Scientist: What surface does this 67-residue minibinder cover? Its target is an IMS import disulfide relay-system CHCH-CHCH-like Cx9C domain-containing protein from Araneoidea.

Target sequence: MKSTTSLFSRPSNRDESIREGKAMKIVNSHCSSLMERYTKCVENFPNVWNTACSHQRHELARCSETHPIMMKAKIKCTSVFQKYEECHRRYPEDHSRCSIRFSDFLNCVDTVVENSS

Starting binder: MKKRFYEDVDAFAEILLVYLIAELAKKMPPDERRRYLRAAKSFVSGGLSEYRDDFEKLFEEILEEEE

The two are predicted to dock like this:
């Protein structure tokens, strides 16, 4: 099995495969063409991507704001995010003090993503 | 003042988007993984520089798996 050719890139395992495919479909299909265009733009303009790819970056960011998972995460995880931003304001010279708050935020988001798939 | 340069997109949404790009990169072959991580790093450098240190740890873990 593990032939590693792209011809066999479709996993078909049980729950993990279904969960991964569903989450990837949700994220990719809603904004996937914009994500692909942005990543290719950065690849094509590695030294000037900040100006050359600003349109693609803005379009992707706007799409992500309306993404169903993003909207759910905002509802469920805003208080955790606010604590993370508060920490950054309190300790601007030592971001390592905020790593737990960042982890709390990412864990909250992971829960939302898993429940949505 | 190396804060966010954008004013019309919420930092919450941009940080989450970068995280989701990194999570997708973990599931990609090495060539695609590098492309997506480069895009994620570029996104952070372009408007989320104050959060870069937190994302660097995440990106380093993914890159270690590559090599």
């Amino acid at each position: 099995m593990k032939s590693t050719t792209s011809l066999f890139s479709r996993p078909s395992n049980r729950d993990e495969s279904i969960r991964e495919g569903k989450a990837m479909k949700i994220v990719n299909s809603h904004c996937s063409s914009l994500m692909e265009r942005y990543t290719k733009c950065v690849e094509n303009f590695p030294n000037v991507w900040n100006t050359a790819c600003s349109h693609q970056r803005h379009e992707l960011a706007r799409c992500s704001e309306t993404h169903p998972i993003m909207m759910k995460a905002k509802i469920k995880c805003t208080s955790v995010f606010q604590k993370y931003e508060e920490c950054h304001r309190r300790y601007p010279e030592d971001h390592s003090r905020c790593s737990i708050r960042f982890s709390d935020f990412l864990n909250c988001v992971d829960t939302v993503v898993e429940n949505s798939s | 003042m190396k804060k966010r340069f954008y004013e019309d997109v919420d930092a919450f949404a941009e940080i989450l988007l970068v995280y989701l790009i990194a999570e997708l990169a973990k599931k990609m072959p090495p060539d695609e993984r590098r492309r997506y991580l480069r895009a994620a790093k570029s996104f952070v450098s372009g408007g989320l520089s104050e959060y870069r240190d937190d994302f660097e740890k995440l990106f380093e873990e993914i890159l270690e798996e590559e090599e």

Colleague: A mostly helical surface, where aromatic and methionine side chains lie among charged ones. The binder's first helix lies against target Met70, Phe81 and Phe105, its second against Tyr38 and Trp49, and its third against Tyr84 and His88. The structures and binding changes are all computed, not measured.

Scientist: Does the binder substitution Ile21Met improve binding?

Colleague: Yes, it is predicted to. Both side chains touch target Met35 from the first helix, so the benefit may be indirect. Binder Glu14 gains contact with target Ala61 and binder Phe43 a backbone hydrogen bond to target Arg57, although other second-helix contacts disappear. This variant becomes the parent, the design that further substitutions build on.

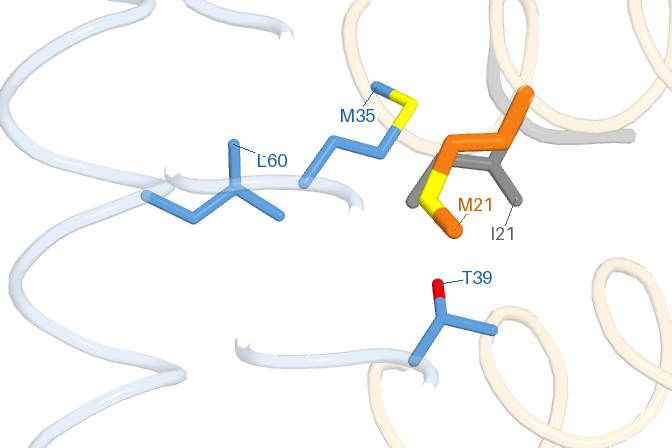
Ile21Met, with the old side chain gray, the new one orange, and target Met35, Thr39 and Leu60 blue. Each close-up shows one of several predicted models, with close polar atoms joined by dashes; a bond that most other predictions lack is treated as absent in the text.

Scientist: After Val9Arg + Ala13Ile, does the binder attach better?

Colleague: No, about as before in the model. First-helix Ile13 reaches beyond target Glu65 to Ser64 and Met70, but loop residue Arg9 brings a positive charge near target Arg57. The effects may cancel, and the parent stays.

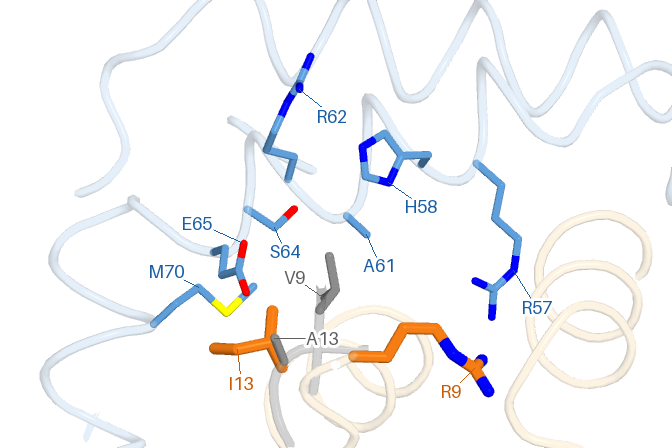
Val9Arg + Ala13Ile near target Arg57, Ser64, Glu65 and Met70.

Scientist: What would you expect Gly46Glu + Tyr51Met to do to binding?

Colleague: Probably weaken it. Second-helix Glu46 forms a salt bridge with target Arg57, but binder Glu14 loses its own. Third-helix Met51 reaches target Phe81 while giving up tyrosine's contact with target His88 and hydrogen bond to Glu85. Either trade could be responsible.

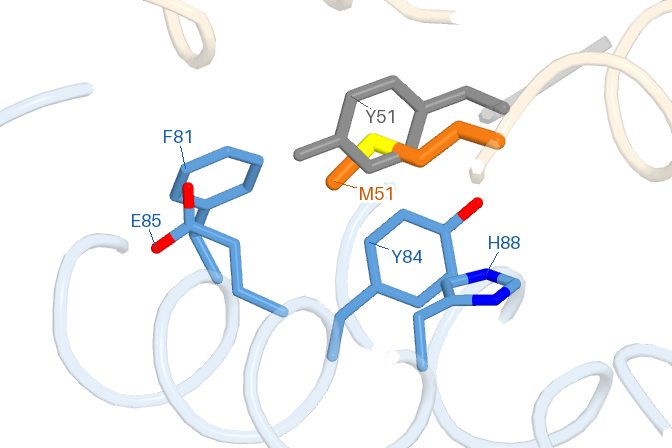
Tyr51Met beside target Phe81, Tyr84, Glu85 and His88.

Scientist: Does Asp8Leu + Asp10Thr + Leu17Pro damage binding?

Colleague: It does; predicted binding suffers greatly, and the binder cannot be placed reliably. Binder Leu17 normally rests against target Leu60 and Ser64. Proline lacks the backbone hydrogen a helix needs, making it the likeliest cause, though it is not tested alone.

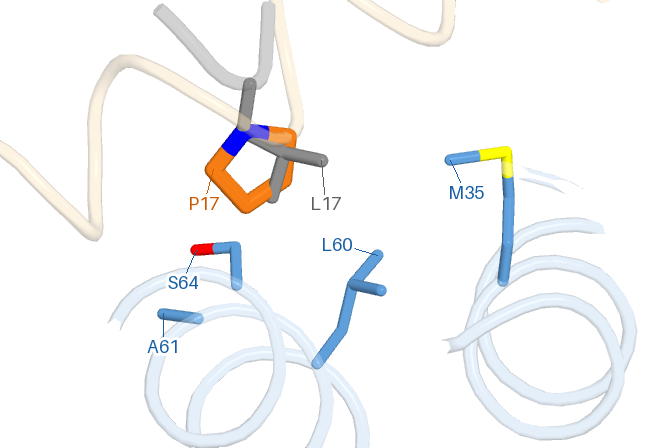
Leu17Pro overlaid on the parent's pose, near target Met35, Leu60 and Ser64.

Scientist: Does Lys2Thr improve binding?

Colleague: No, it is predicted to be roughly neutral. Neither residue makes lasting contact with the target from this terminal loop.

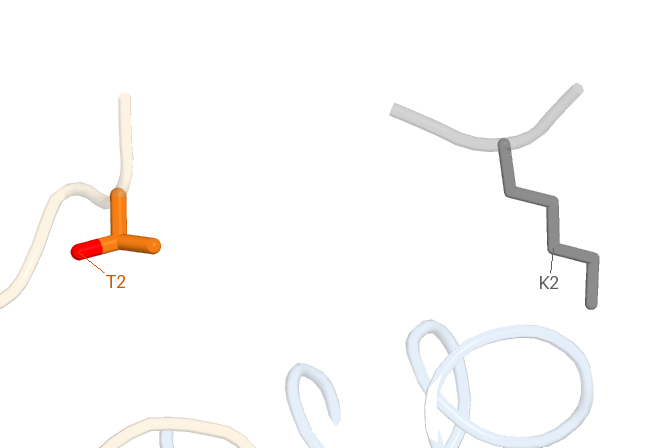
Lys2Thr, with the parent overlaid on the variant's pose and no target residue nearby.

Scientist: Does the binder attach better with Asp8Pro?

Colleague: No, the prediction is much as before. This loop position has no stable target partner either way, which may be why it tolerates proline.

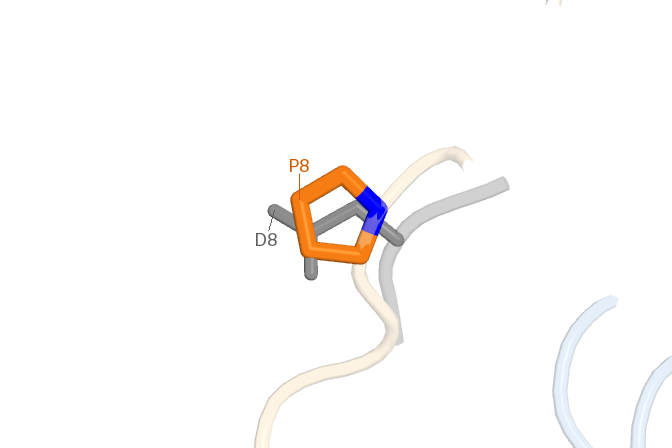
Asp8Pro, with no target residue close enough to draw.

Scientist: What should Val9Phe + Asp10Trp + Asp54Arg do to binding strength?

Colleague: Probably weaken it severely. No trustworthy bound arrangement emerges. In the parent, third-helix Asp54 hydrogen-bonds to target Tyr84 and His88, a role that long, positive arginine plausibly cannot fill, though the new aromatics could also contribute.

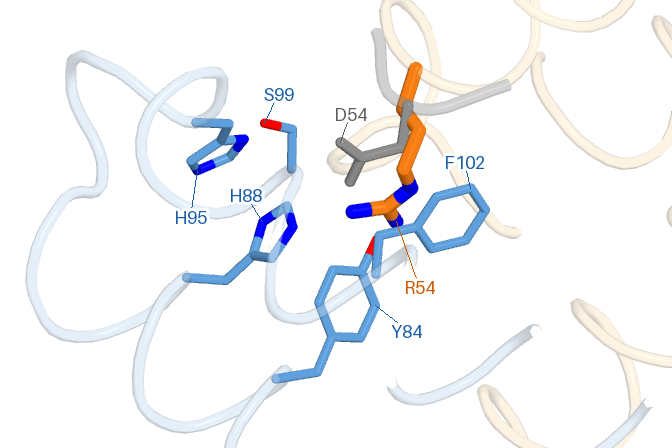
Asp54Arg overlaid on the parent's pose, near target Tyr84, His88, His95 and Phe102.

Scientist: Assess whether Val9His + Asp10Trp + Leu24Phe harms binding.

Colleague: It doesn't; modelled binding is stable. First-helix Phe24 keeps leucine's contact with target Met24 and adds Glu20. Binder His9 only grazes target Gln82, and binder Trp10 finds no lasting partner. Its tolerance here points toward Asp54Arg or Val9Phe in the previous variant.

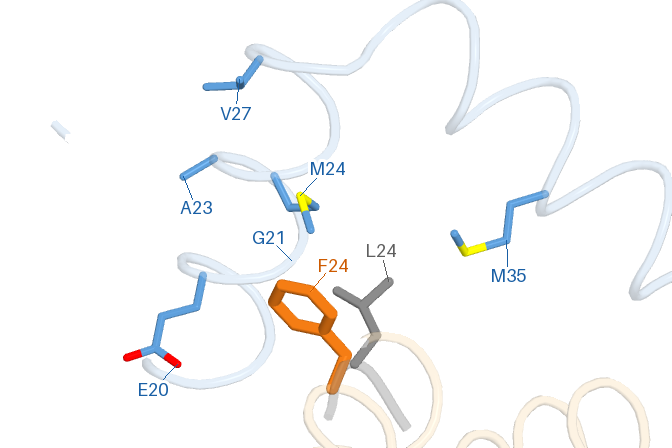
Leu24Phe near target Glu20, Met24 and Met35.

Scientist: Does Asp10Gln + Phe12Leu improve binding?

Colleague: No, it makes predicted binding worse. Binder Gln10 removes a negative charge near target Glu65, which ought to help. But first-helix Leu12 loses phenylalanine's contacts with target Ala73 and Cys77, while keeping Lys74, Phe81 and Phe105. The larger ring probably fills this pocket better.

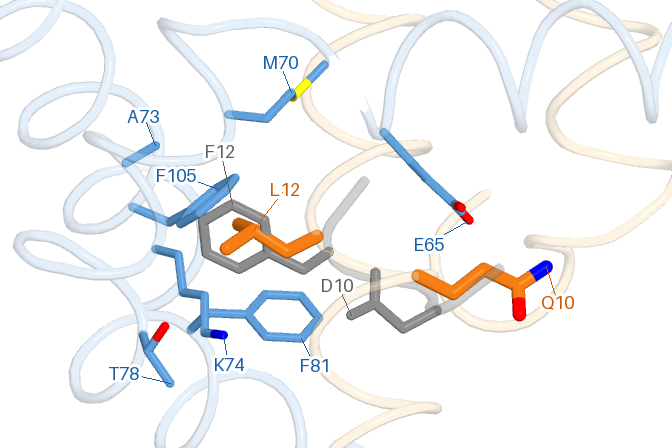
Asp10Gln + Phe12Leu near target Glu65, Ala73, Lys74, Phe81 and Phe105.

Scientist: After Ala11Phe + Tyr19Asn, does the binder attach better?

Colleague: No, it is expected to attach less well, and its placement is uncertain. The parent's Tyr19, in the first helix, lies against target Leu106 and Val109 and hydrogen-bonds to Asp110. Asparagine may be too short and polar for that, or binder Phe11 may crowd target Phe81.

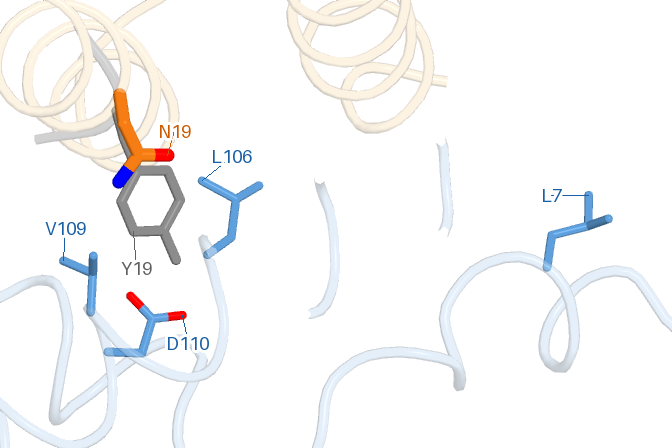
Tyr19Asn near target Leu7, Leu106, Val109 and Asp110.

Scientist: What do you expect from Arg35Lys + Leu58Lys?

Colleague: Probably weaker binding. Second-helix Arg35 forms salt bridges with target Glu36 and Glu43, whereas lysine keeps only the Glu43 bridge. Arginine's broad charged group seems better suited to spanning them. Binder position 58 has no stable contact before or after, though an indirect effect is possible.

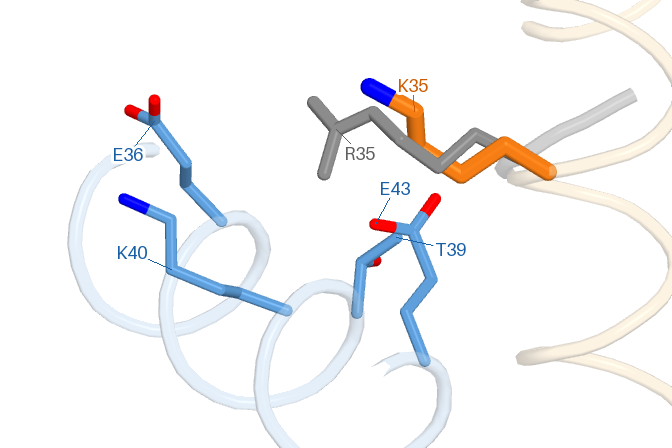
Arg35Lys beside target Glu36, Thr39 and Glu43.

Scientist: Does Ala13Phe + Ser42Ala + Leu58Tyr damage binding?

Colleague: It doesn't; predicted binding improves. Where binder Ala13 touches only target Glu65, phenylalanine also reaches Ser64, Met70, Met71 and Lys74, and flexible methionines generally fit well around a ring. Third-helix Tyr58 gains an aromatic partner in target Phe8, while binder Ala42 keeps serine's contacts with target Val42 and Trp49. Either new ring could explain the gain. All three substitutions join the parent.

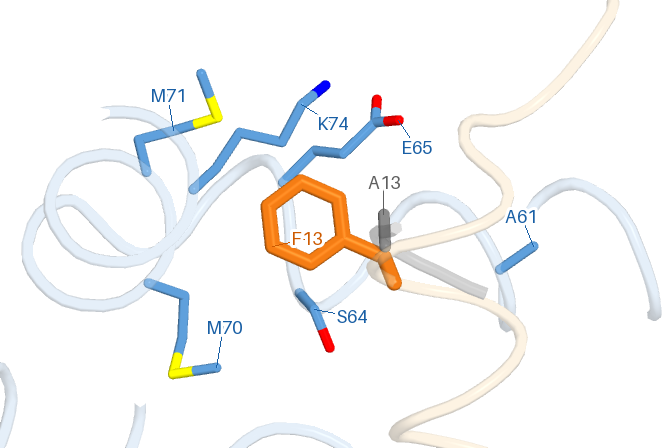
Ala13Phe among target Ser64, Glu65, Met70, Met71 and Lys74.

Scientist: Does Gly46Asp + Glu66Leu improve binding?

Colleague: Yes, in the model. Binder Gly46 hardly reaches the target, but aspartate settles against target Trp49, Asn50 and Arg57, whose positive charge may suit it. Unlike in the Glu46 variant, binder Glu14 keeps its salt bridge. Binder Leu66 makes no lasting contact, so Asp46 is the likelier contributor. Both carry forward.

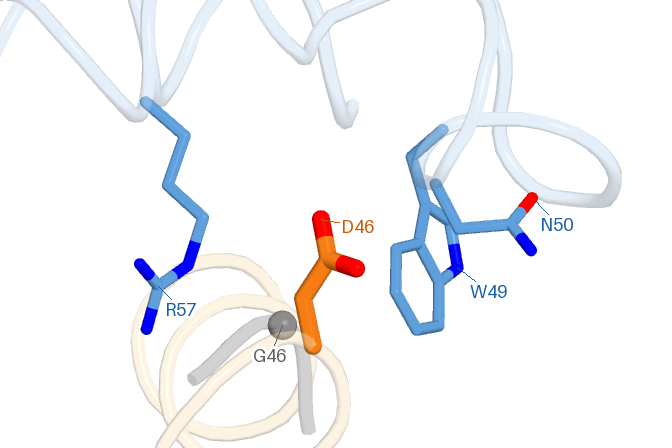
Gly46Asp beside target Trp49, Asn50 and Arg57.

Scientist: With Phe43Gln + Phe55Leu, does the binder attach better?

Colleague: No, it is predicted to attach far less well, with no dependable pose. The parent's Phe43 nestles among target Tyr38, Arg57, Leu60 and Ala61, and its Phe55 meets target Phe8. Losing these rings probably removes hydrophobic support from the second and third helices, in unknown shares.

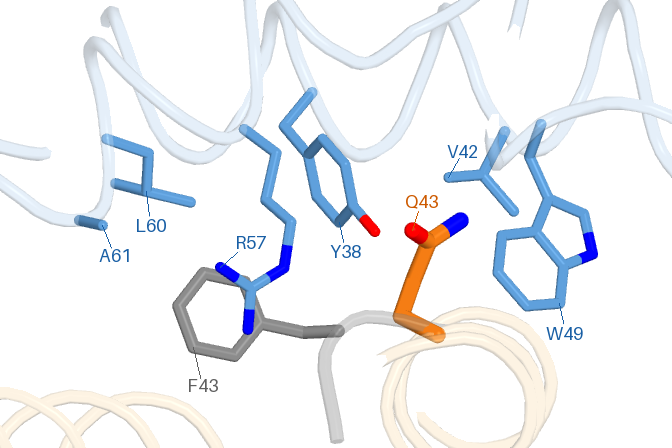
Phe43Gln overlaid on the parent's pose, near target Tyr38, Arg57, Leu60 and Ala61.

Scientist: What would Phe13Ile + Glu14Trp + Leu16Val do to binding?

Colleague: Probably weaken it greatly. Binder Ile13 loses target Ser64 and Met71, and binder Trp14 cannot keep the salt bridge to target Arg57. Binder Val16 adds contacts with target Met70 and Val109, apparently without compensating. The whole pose shifts, so the causes are hard to separate.

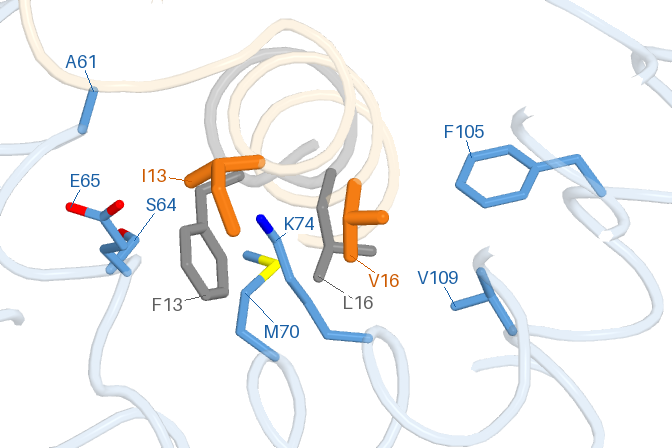
Phe13Ile + Leu16Val near target Glu65, Met70, Lys74, Phe105 and Val109.

Scientist: Assess whether Ala11Val + Ser45Tyr + Phe55Ile damages binding.

Colleague: It does; computed binding suffers. Binder Val11 only brushes target Phe81, where alanine sits snugly, and binder Ile55 loses target Phe8. Binder Tyr45 touches target Trp49 just as serine does, so its bulk finds no new partner to offset those losses.

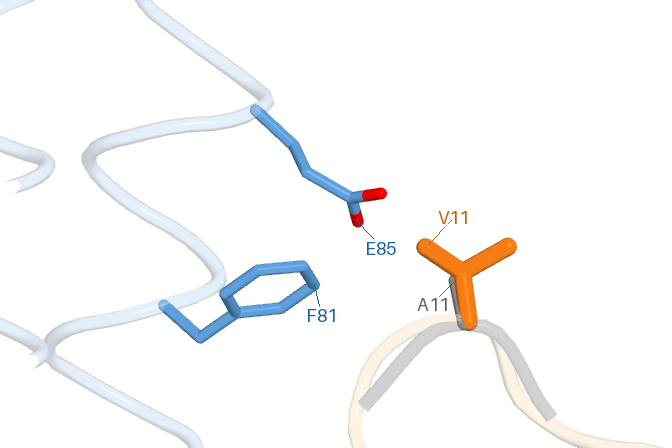
Ala11Val beside target Phe81 and Glu85.

Scientist: Does Phe13Ser + Ala39Val + Asp46Gly improve binding?

Colleague: No, it makes predicted binding much worse. The pose moves, and binder Ser13 hydrogen-bonds to target Lys74 but loses Ser64 and Met71. Binder Gly46 has only a backbone hydrogen bond to target Asn50, while binder Val39 keeps alanine's partners. The new hydrogen bonds seem a poor exchange for side-chain packing.

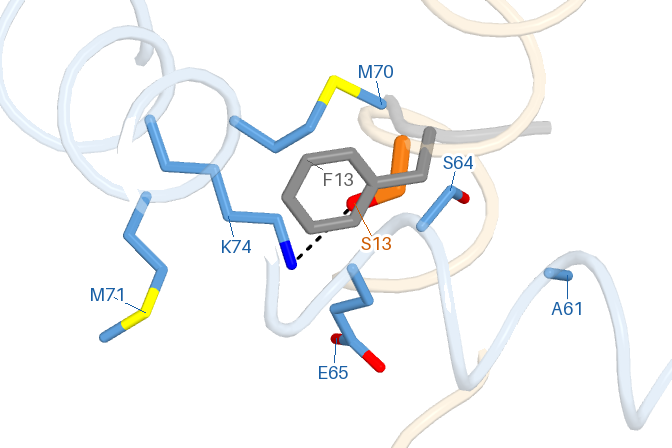
Phe13Ser among target Ser64, Glu65, Met70, Met71 and Lys74.

Scientist: Does the binder attach better after Ala39Ile?

Colleague: No, less well in the model. Second-helix Ile39 keeps target Tyr38 and Thr39 and adds Val42, but binder Leu17 and Leu24 both lose target Met35. The extra bulk may prop the neighboring helix away from the surface.

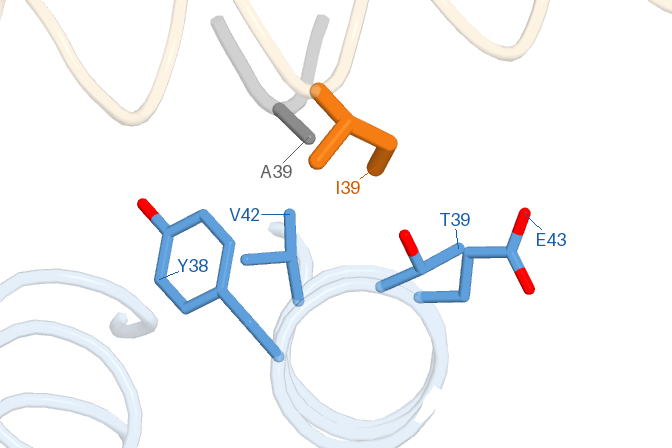
Ala39Ile beside target Tyr38, Thr39, Val42 and Glu43.

Scientist: Which design is best overall?

Colleague: The one carrying Ala13Phe + Ile21Met + Ser42Ala + Gly46Asp + Leu58Tyr + Glu66Leu. It is predicted to bind far better than the start, with a confidently modelled interface.

Its sequence: MKKRFYEDVDAFFEILLVYLMAELAKKMPPDERRRYLRAAKAFVSDGLSEYRDDFEKYFEEILEELE

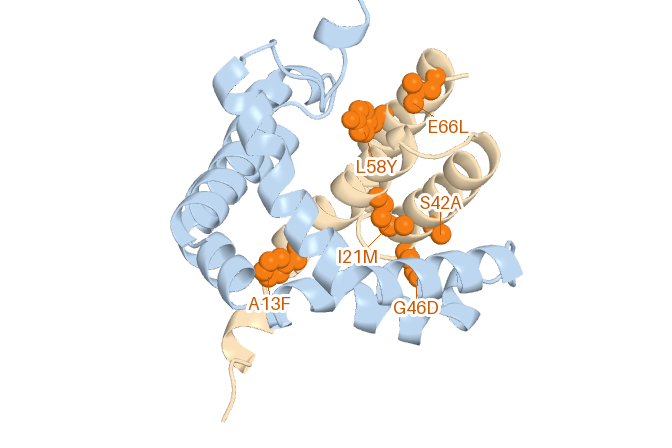
The final complex, with the target pale blue, the binder pale orange and the substituted side chains as orange spheres.

Scientist: So what does this target want from a binder?

Colleague: The predictions favor aromatic rings on all three binder helices. Phe12 and Phe13 cover the target's Phe81 and Met70 patches, Tyr19 meets target Leu106, and Phe43 sits by target Tyr38. On the third helix, Tyr51 meets target Tyr84 and His88, while Phe55 and Tyr58 share target Phe8.

They also favor well-placed charges on the binder: Arg35 between target Glu36 and Glu43, Glu14 and Asp46 near target Arg57, and Asp54 by target His88 and His95. Methionine is preferred to isoleucine at binder position 21, perhaps indirectly, while loop positions 2 and 8 tolerate the changes tried.

They argue against bulk at binder position 39, proline within the first helix, and shrinking the interface rings. Most substitutions come in groups, so most of these individual preferences remain inferences.